# Designing a minibinder for an Aphanomyces bZIP transcription factor

Target, the Aphanomyces bZIP transcription factor: MAPPRRPRRMAHEKKSPPSAPSNDAMDCLECEVRALTRTTAQLEGQVETLRATLLRFPQWRSDTATRLCKEYWLMFRQGYAIHDPLLAAKQTAMCHAVMCQDVAVWNHGVGPTGILTQWKRWVSLFHNIHRDLHSIDVVHCEPTCIVRTHGTIHLHVSRSTIEQLFPHILANEALVQQVIGIVLAAPLQVDYIMDTSCHRIQVVTGHIDLTQAFHAVLGSLTVTNTILAHSRVQSSGEIPAMARLETSRPATE

Starting minibinder: MKPEEAKEKLEELKKEFDEALEEFKEENGRDDIDVDIRLAFVKDDDGFVIDAFIFEDDDDDGDDEDLDEFLKELAQAFEEFKNEIKKDS

Folding the sequences together gives this model.
């Protein structure tokens, strides 16, 4: 009996022959994948049970945390407004109002400035940005709570996007022409860890699925993997500092 | 006005807003109100910026005219405060 279908679109190689002889390592890997899948499902079930247990208690703090993250998503629905100084000032002020002065931003950012630096990089690298929030889950683990947001970020790819984030494909003009002007719809998860005493965000982490986003538009995992092989965007969504990433102002603090 | 002086006055305004909200809750028997008022002070190269944010329950929009009027009064007080800070600088 053939096993359940695996996601074959993740493979680089064109379909291959049947299972190769002497595949003990492959069988062990498949067992490991199956075990991890079961463990993941079990952990997800445990999280659902814990969440339901916590929601039985009156939790005005959980309502506050959800509201803050919803308003943050709304304020930055189209990214940082570098061409609208009044809106940009309000966005900057919101970061200072809802985040700790020393908020940890992904792996390297610190403070509200760290969040704003990432937003400035994102909006400088894509022609347009738009985020849709789909769901919010809250887990209370005093003295903190964790707010997990799931959404989609829509990213309009320009030639500047390619030059800055995927320069390795520039020599392939046919591929560049396939990519210029597309709109990526990338699944985005952002987690916020908050202090329950003051409800300020202490940690922002995330994950963006650019593989799914490119594959959905281009229809080829091989092409998608070529584009992302040397991508300068990390799977967390963090864009590292780049010497040629500057849009208009160097950092002058 | 100097940024440190403005920040100090903003902290006093925050305290006044928190006290007013608690008085509103007490006078109206509204311990169920879940409103979070945040004031922000941001220093930049050209001076400073202040702003205010009010976070309230989405489920209660439009059904609480007394609360809505109270929050409008706070917002107006904050705008007046911004104007006073601007005149002094």

All structures and binding effects described here are computed, and none is measured.

## Variant 1

Problem: What does R38I, in the binder's first strand, do to binding?

Solution: It is expected to reduce affinity sharply. R38 lies against target L68 and hydrogen-bonds to the target backbone at A97, C198 and H199, though it sits near the like-charged R200. With isoleucine, no reliable binding arrangement emerges. Uncompensated loss of the hydrogen bonds, or a poorly fitting branched side chain, may be responsible. R38 stays.

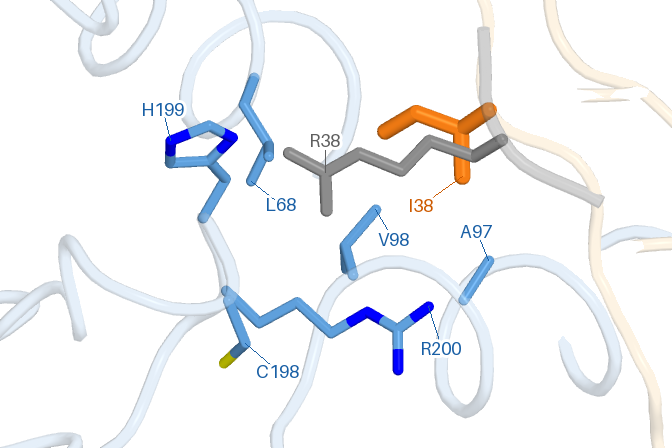
R38I near target L68, A97, H199 and R200, with the old side chain gray, the new one orange and target residues blue. Each close-up shows one of several predicted models, with close polar atoms joined by dashes; only those that persist from model to model count as bonds in the text.

## Variant 2

Problem: How does the smaller valine fare there, in R38V?

Solution: This too is expected to reduce affinity greatly, and the binder's placement is again uncertain. Like isoleucine, valine branches next to the backbone and has no side-chain hydrogen-bond donor, so the same explanations may apply. The parent sequence is unchanged.

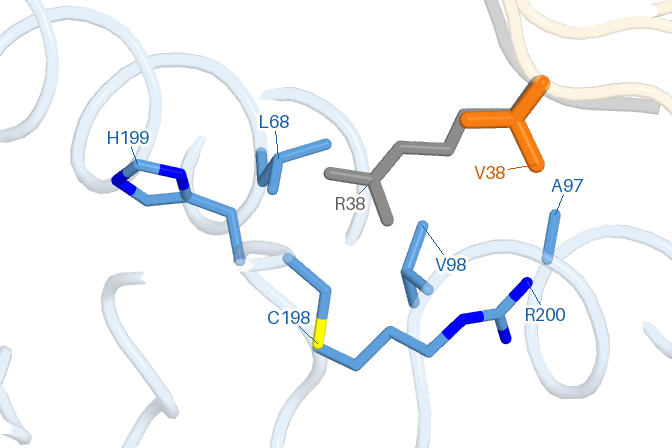
R38V laid onto the earlier pose, near target L68, A97, H199 and R200.

## Variant 3

Problem: What follows from V49L, in the binder's second strand?

Solution: The substitution is expected to enhance affinity. V49 has no consistent contact with the target, whereas leucine reaches target A89. The binder shifts, and its V42 leaves target T92. The longer hydrophobic side chain plausibly spans a gap to the helix surface. This variant becomes the parent sequence.

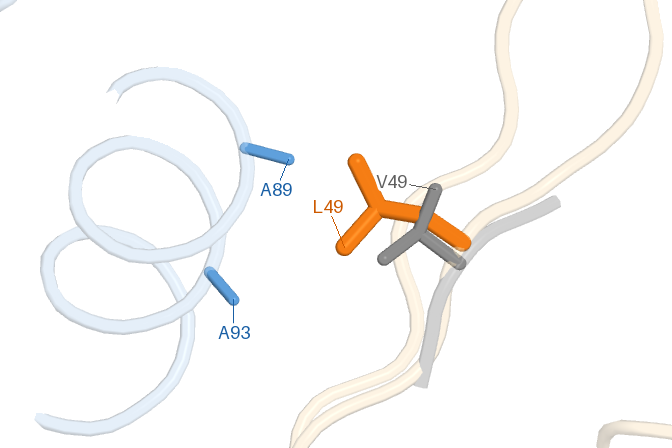
V49L beside target A89 and A93.

## Variant 4

Problem: What happens when D34I, R38A, E56T and D57N are made together?

Solution: The combination is expected to enhance affinity. Binder position 34, in a loop, trades a salt bridge with target R67 for nonpolar contact with target W60 and T64. A38 still touches target A97 but gives up arginine's hydrogen bonds, its contact with L68 and its proximity to the positive R200. T56 loses a backbone hydrogen bond to target R67, while N57 settles against target D63, where a neutral amide avoids charge repulsion.

The binder shifts: its D36 forms a salt bridge with target R200, its I37 backbone hydrogen-bonds to that residue, and its D51 nestles against target K90. R38 is thus dispensable in this setting, although no substitution can be credited alone. All four enter the parent sequence.

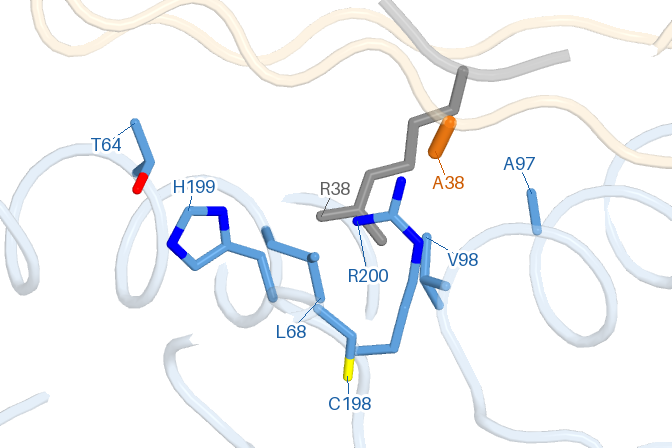
R38A with target L68, A97, H199 and R200.

## Variant 5

Problem: How does the binder respond to I34P, D58E, D59N and D60G in its loops?

Solution: Together they are expected to reduce affinity severely. In the parent sequence, I34 rests on target W60 and T64, while target R67 hydrogen-bonds to the D58 backbone and pairs with binder D59 and D60. The variant cannot be placed with confidence. Lost negative charge or altered loop shape from proline and glycine could contribute. None is kept.

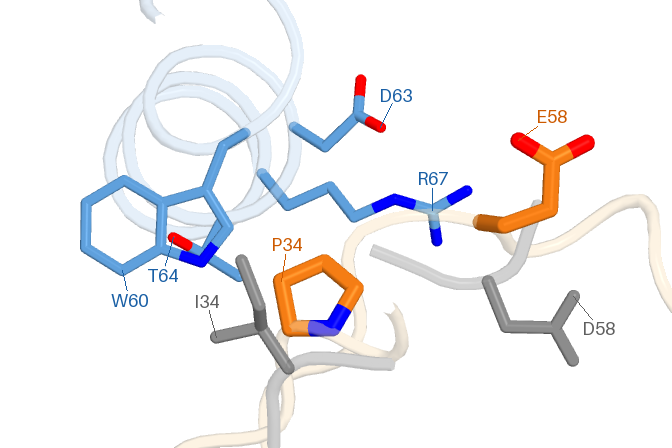
I34P and D58E laid onto the earlier pose, near target W60, D63, T64 and R67.

## Variant 6

Problem: What is the effect of D51Y, in the second strand?

Solution: A large reduction in affinity is expected. Tyrosine touches target K90 and A93, as aspartate does, but cannot form the salt bridge with K90. The binder moves, pulling its V42 off target H96 and its L49 off target A89 and T92. Lost charge and added bulk probably both matter. D51 stays.

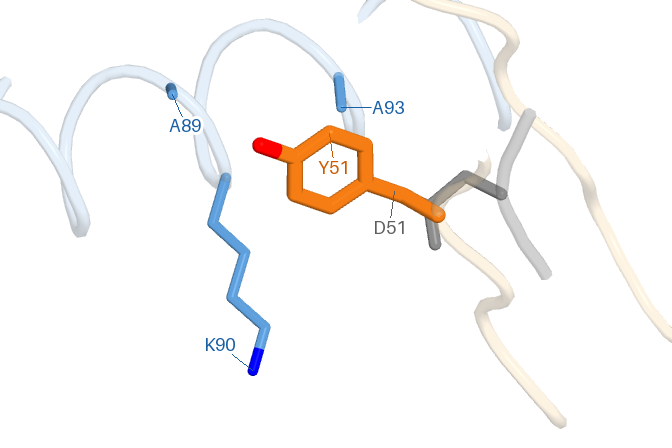
D51Y near target A89, K90 and A93, with the old binder laid onto the new pose.

## Variant 7

Problem: What does F55L, further along that strand, bring?

Solution: It is expected to reduce affinity substantially. Binder F55 sits against target L68, E71, M94 and V98, a mostly nonpolar patch. Leucine yields no dependable model of the complex, suggesting that the patch needs the broad aromatic ring as well as hydrophobicity. The parent sequence keeps F55.

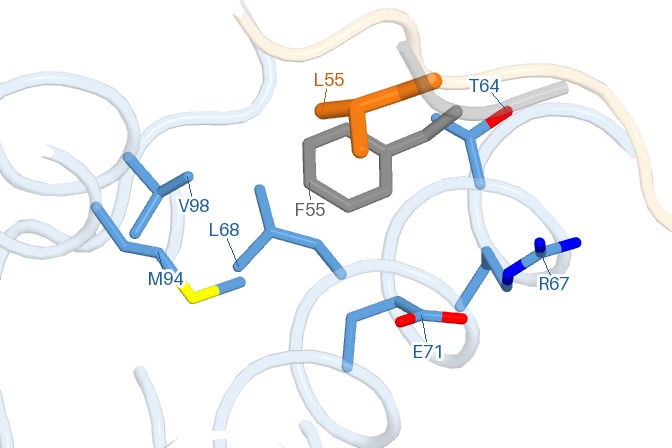
F55L among target L68, E71, M94 and V98.

## Variant 8

Problem: And what of a charged residue at that position, F55D?

Solution: Here the substitution is expected to reduce affinity steeply. The binder adopts a different pose, in which D55 forms a salt bridge with target K70 and the ring's contacts are gone. A carboxylate likely suits neither the nonpolar patch nor the target's acidic E71. The variant is set aside.

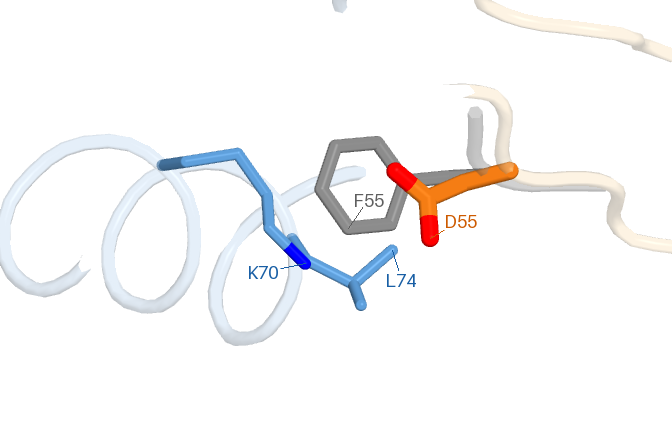
F55D near target K70 and L74, with the old binder laid onto the new pose.

## Variant 9

Problem: What comes of combining I37T, V42I, D51E and D60E?

Solution: This set is expected to reduce affinity. Binder T37 keeps the backbone hydrogen bond to target R200, and I42 still meets target H96. Binder E60 retains the salt bridge to target R67, lies against it and adds a bridge to K70. However, binder E51 loses target K90, keeping only A93, and binder I34 loses target W60. These losses may outweigh the gains, though the causes cannot be separated. The parent sequence stands.

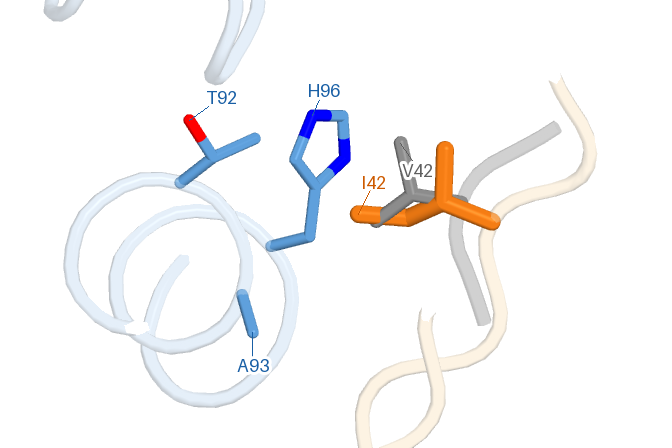
V42I with target T92, A93 and H96.

## Variant 10

Problem: How do A40V, D51Y, T56H and N57Y act together?

Solution: They are expected to reduce affinity strongly, and no convincing complex forms. In the parent sequence, A40 fits against target A93, H96 and A97, D51 pairs with target K90, T56 only grazes target T64 and R67, and N57 touches target D63. D51Y is already unfavorable alone, so the result says little about the others. All are dropped.

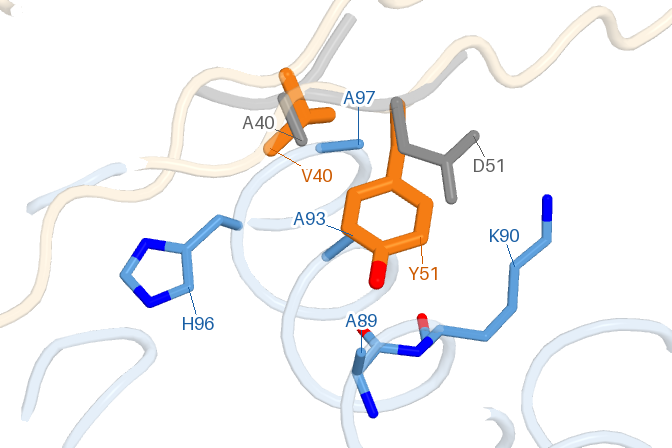
D51Y and A40V laid onto the earlier pose, near target K90, A93, H96 and A97.

## Variant 11

Problem: What does the loop substitution D59Q do?

Solution: It is expected to leave affinity about the same. Binder D59 forms a salt bridge with target R67, which glutamine merely brushes. The neighboring binder D60 may supply enough negative charge to cover the loss. The parent sequence keeps D59.

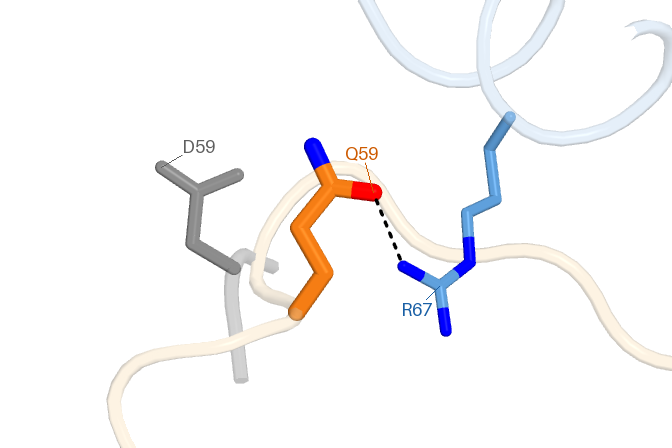
D59Q beside target R67.

## Variant 12

Problem: Where do I34R, L39F, A40V and L49G take the design?

Solution: The group is expected to reduce affinity markedly, leaving the binding position unresolved. Arginine puts a charge where binder I34 meets target W60 and T64. Glycine removes the side chain covering target A89, T92 and A93, and valine may crowd the helix at A93, H96 and A97. Binder L39 hardly reaches target A97 to begin with. Blame cannot be assigned, and nothing is carried forward.

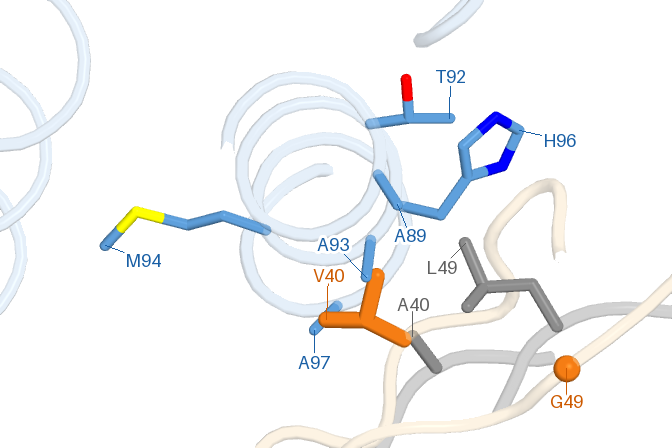
A40V and L49G laid onto the earlier pose, near target A89, T92, A93, H96 and A97.

## Variant 13

Problem: What results from L39F, F55M, D58E and D59N?

Solution: A major reduction in affinity is expected. Binder F39, like leucine, only skims target A97, and M55 makes just faint contact with target L68 and V98. Binder E58 replaces a backbone hydrogen bond to target R67 with a salt bridge, while N59 loses steady contact. The binder shifts, and its I34 leaves target T64. Given the other results at position 55, the missing ring is a likely but unproven cause. The parent sequence remains.

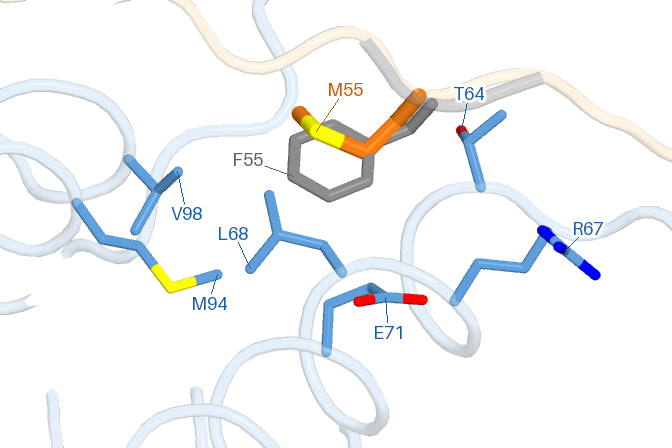
F55M among target L68, E71, M94 and V98.

## Variant 14

Problem: What difference does I34V make?

Solution: Affinity is expected to stay essentially unchanged. Valine touches target W60 and T64, as isoleucine does, so either branched hydrophobic residue appears to suffice. The parent sequence retains I34.

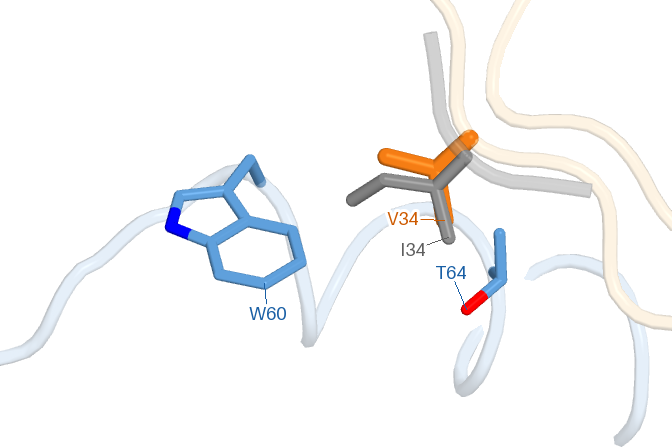
I34V against target W60 and T64.

## Variant 15

Problem: What happens with A40F, in the first strand?

Solution: It is expected to reduce affinity considerably. The methyl group of binder A40 lies against target A93, H96 and A97, and with phenylalanine no trustworthy pose is found. The strand probably runs too close to the helix to admit a ring. A40 stays.

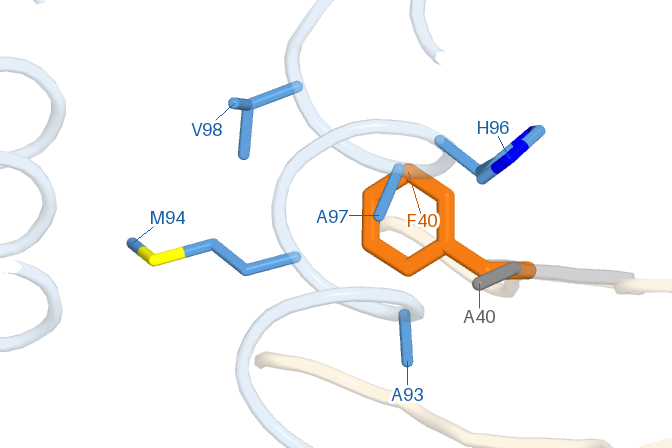
A40F laid onto the earlier pose, near target A93, H96 and A97.

## What this target wants from a binder

The best design is variant 4, which carries D34I, R38A, V49L, E56T and D57N. Its interface is modelled with confidence, and it is expected to bind more tightly than the starting minibinder.

Final sequence: MKPEEAKEKLEELKKEFDEALEEFKEENGRDDIIVDIALAFVKDDDGFLIDAFIFTNDDDDGDDEDLDEFLKELAQAFEEFKNEIKKDS

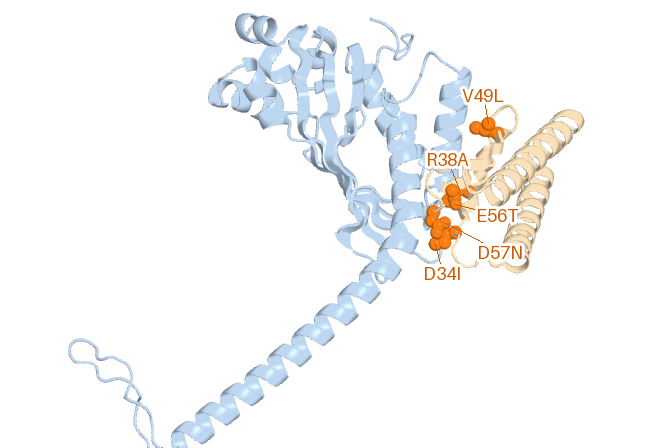
The final complex, with the target pale blue, the binder pale orange and side chains that differ from the start as orange spheres.

The predictions favor a largely nonpolar pair of strands laid against the target's helices. Binder F55 covers target L68, E71, M94 and V98, while F53, never varied, covers K90, A93, M94 and A97. Small alanines at binder positions 38 and 40 face target A97, V42 meets target H96, and leucine at 49 reaches target A89, T92 and A93. Isoleucine or valine at binder position 34 suits target W60 and T64.

Around this core, the predictions favor acidic partners for the target's basic residues: binder D51 for K90, D36 for R200, and the 58–60 loop for R67, where D59 can become glutamine at little predicted cost. They weigh against replacing the ring at 55, adding bulk at 40, putting tyrosine at 51, and exchanging R38 on its own for isoleucine or valine.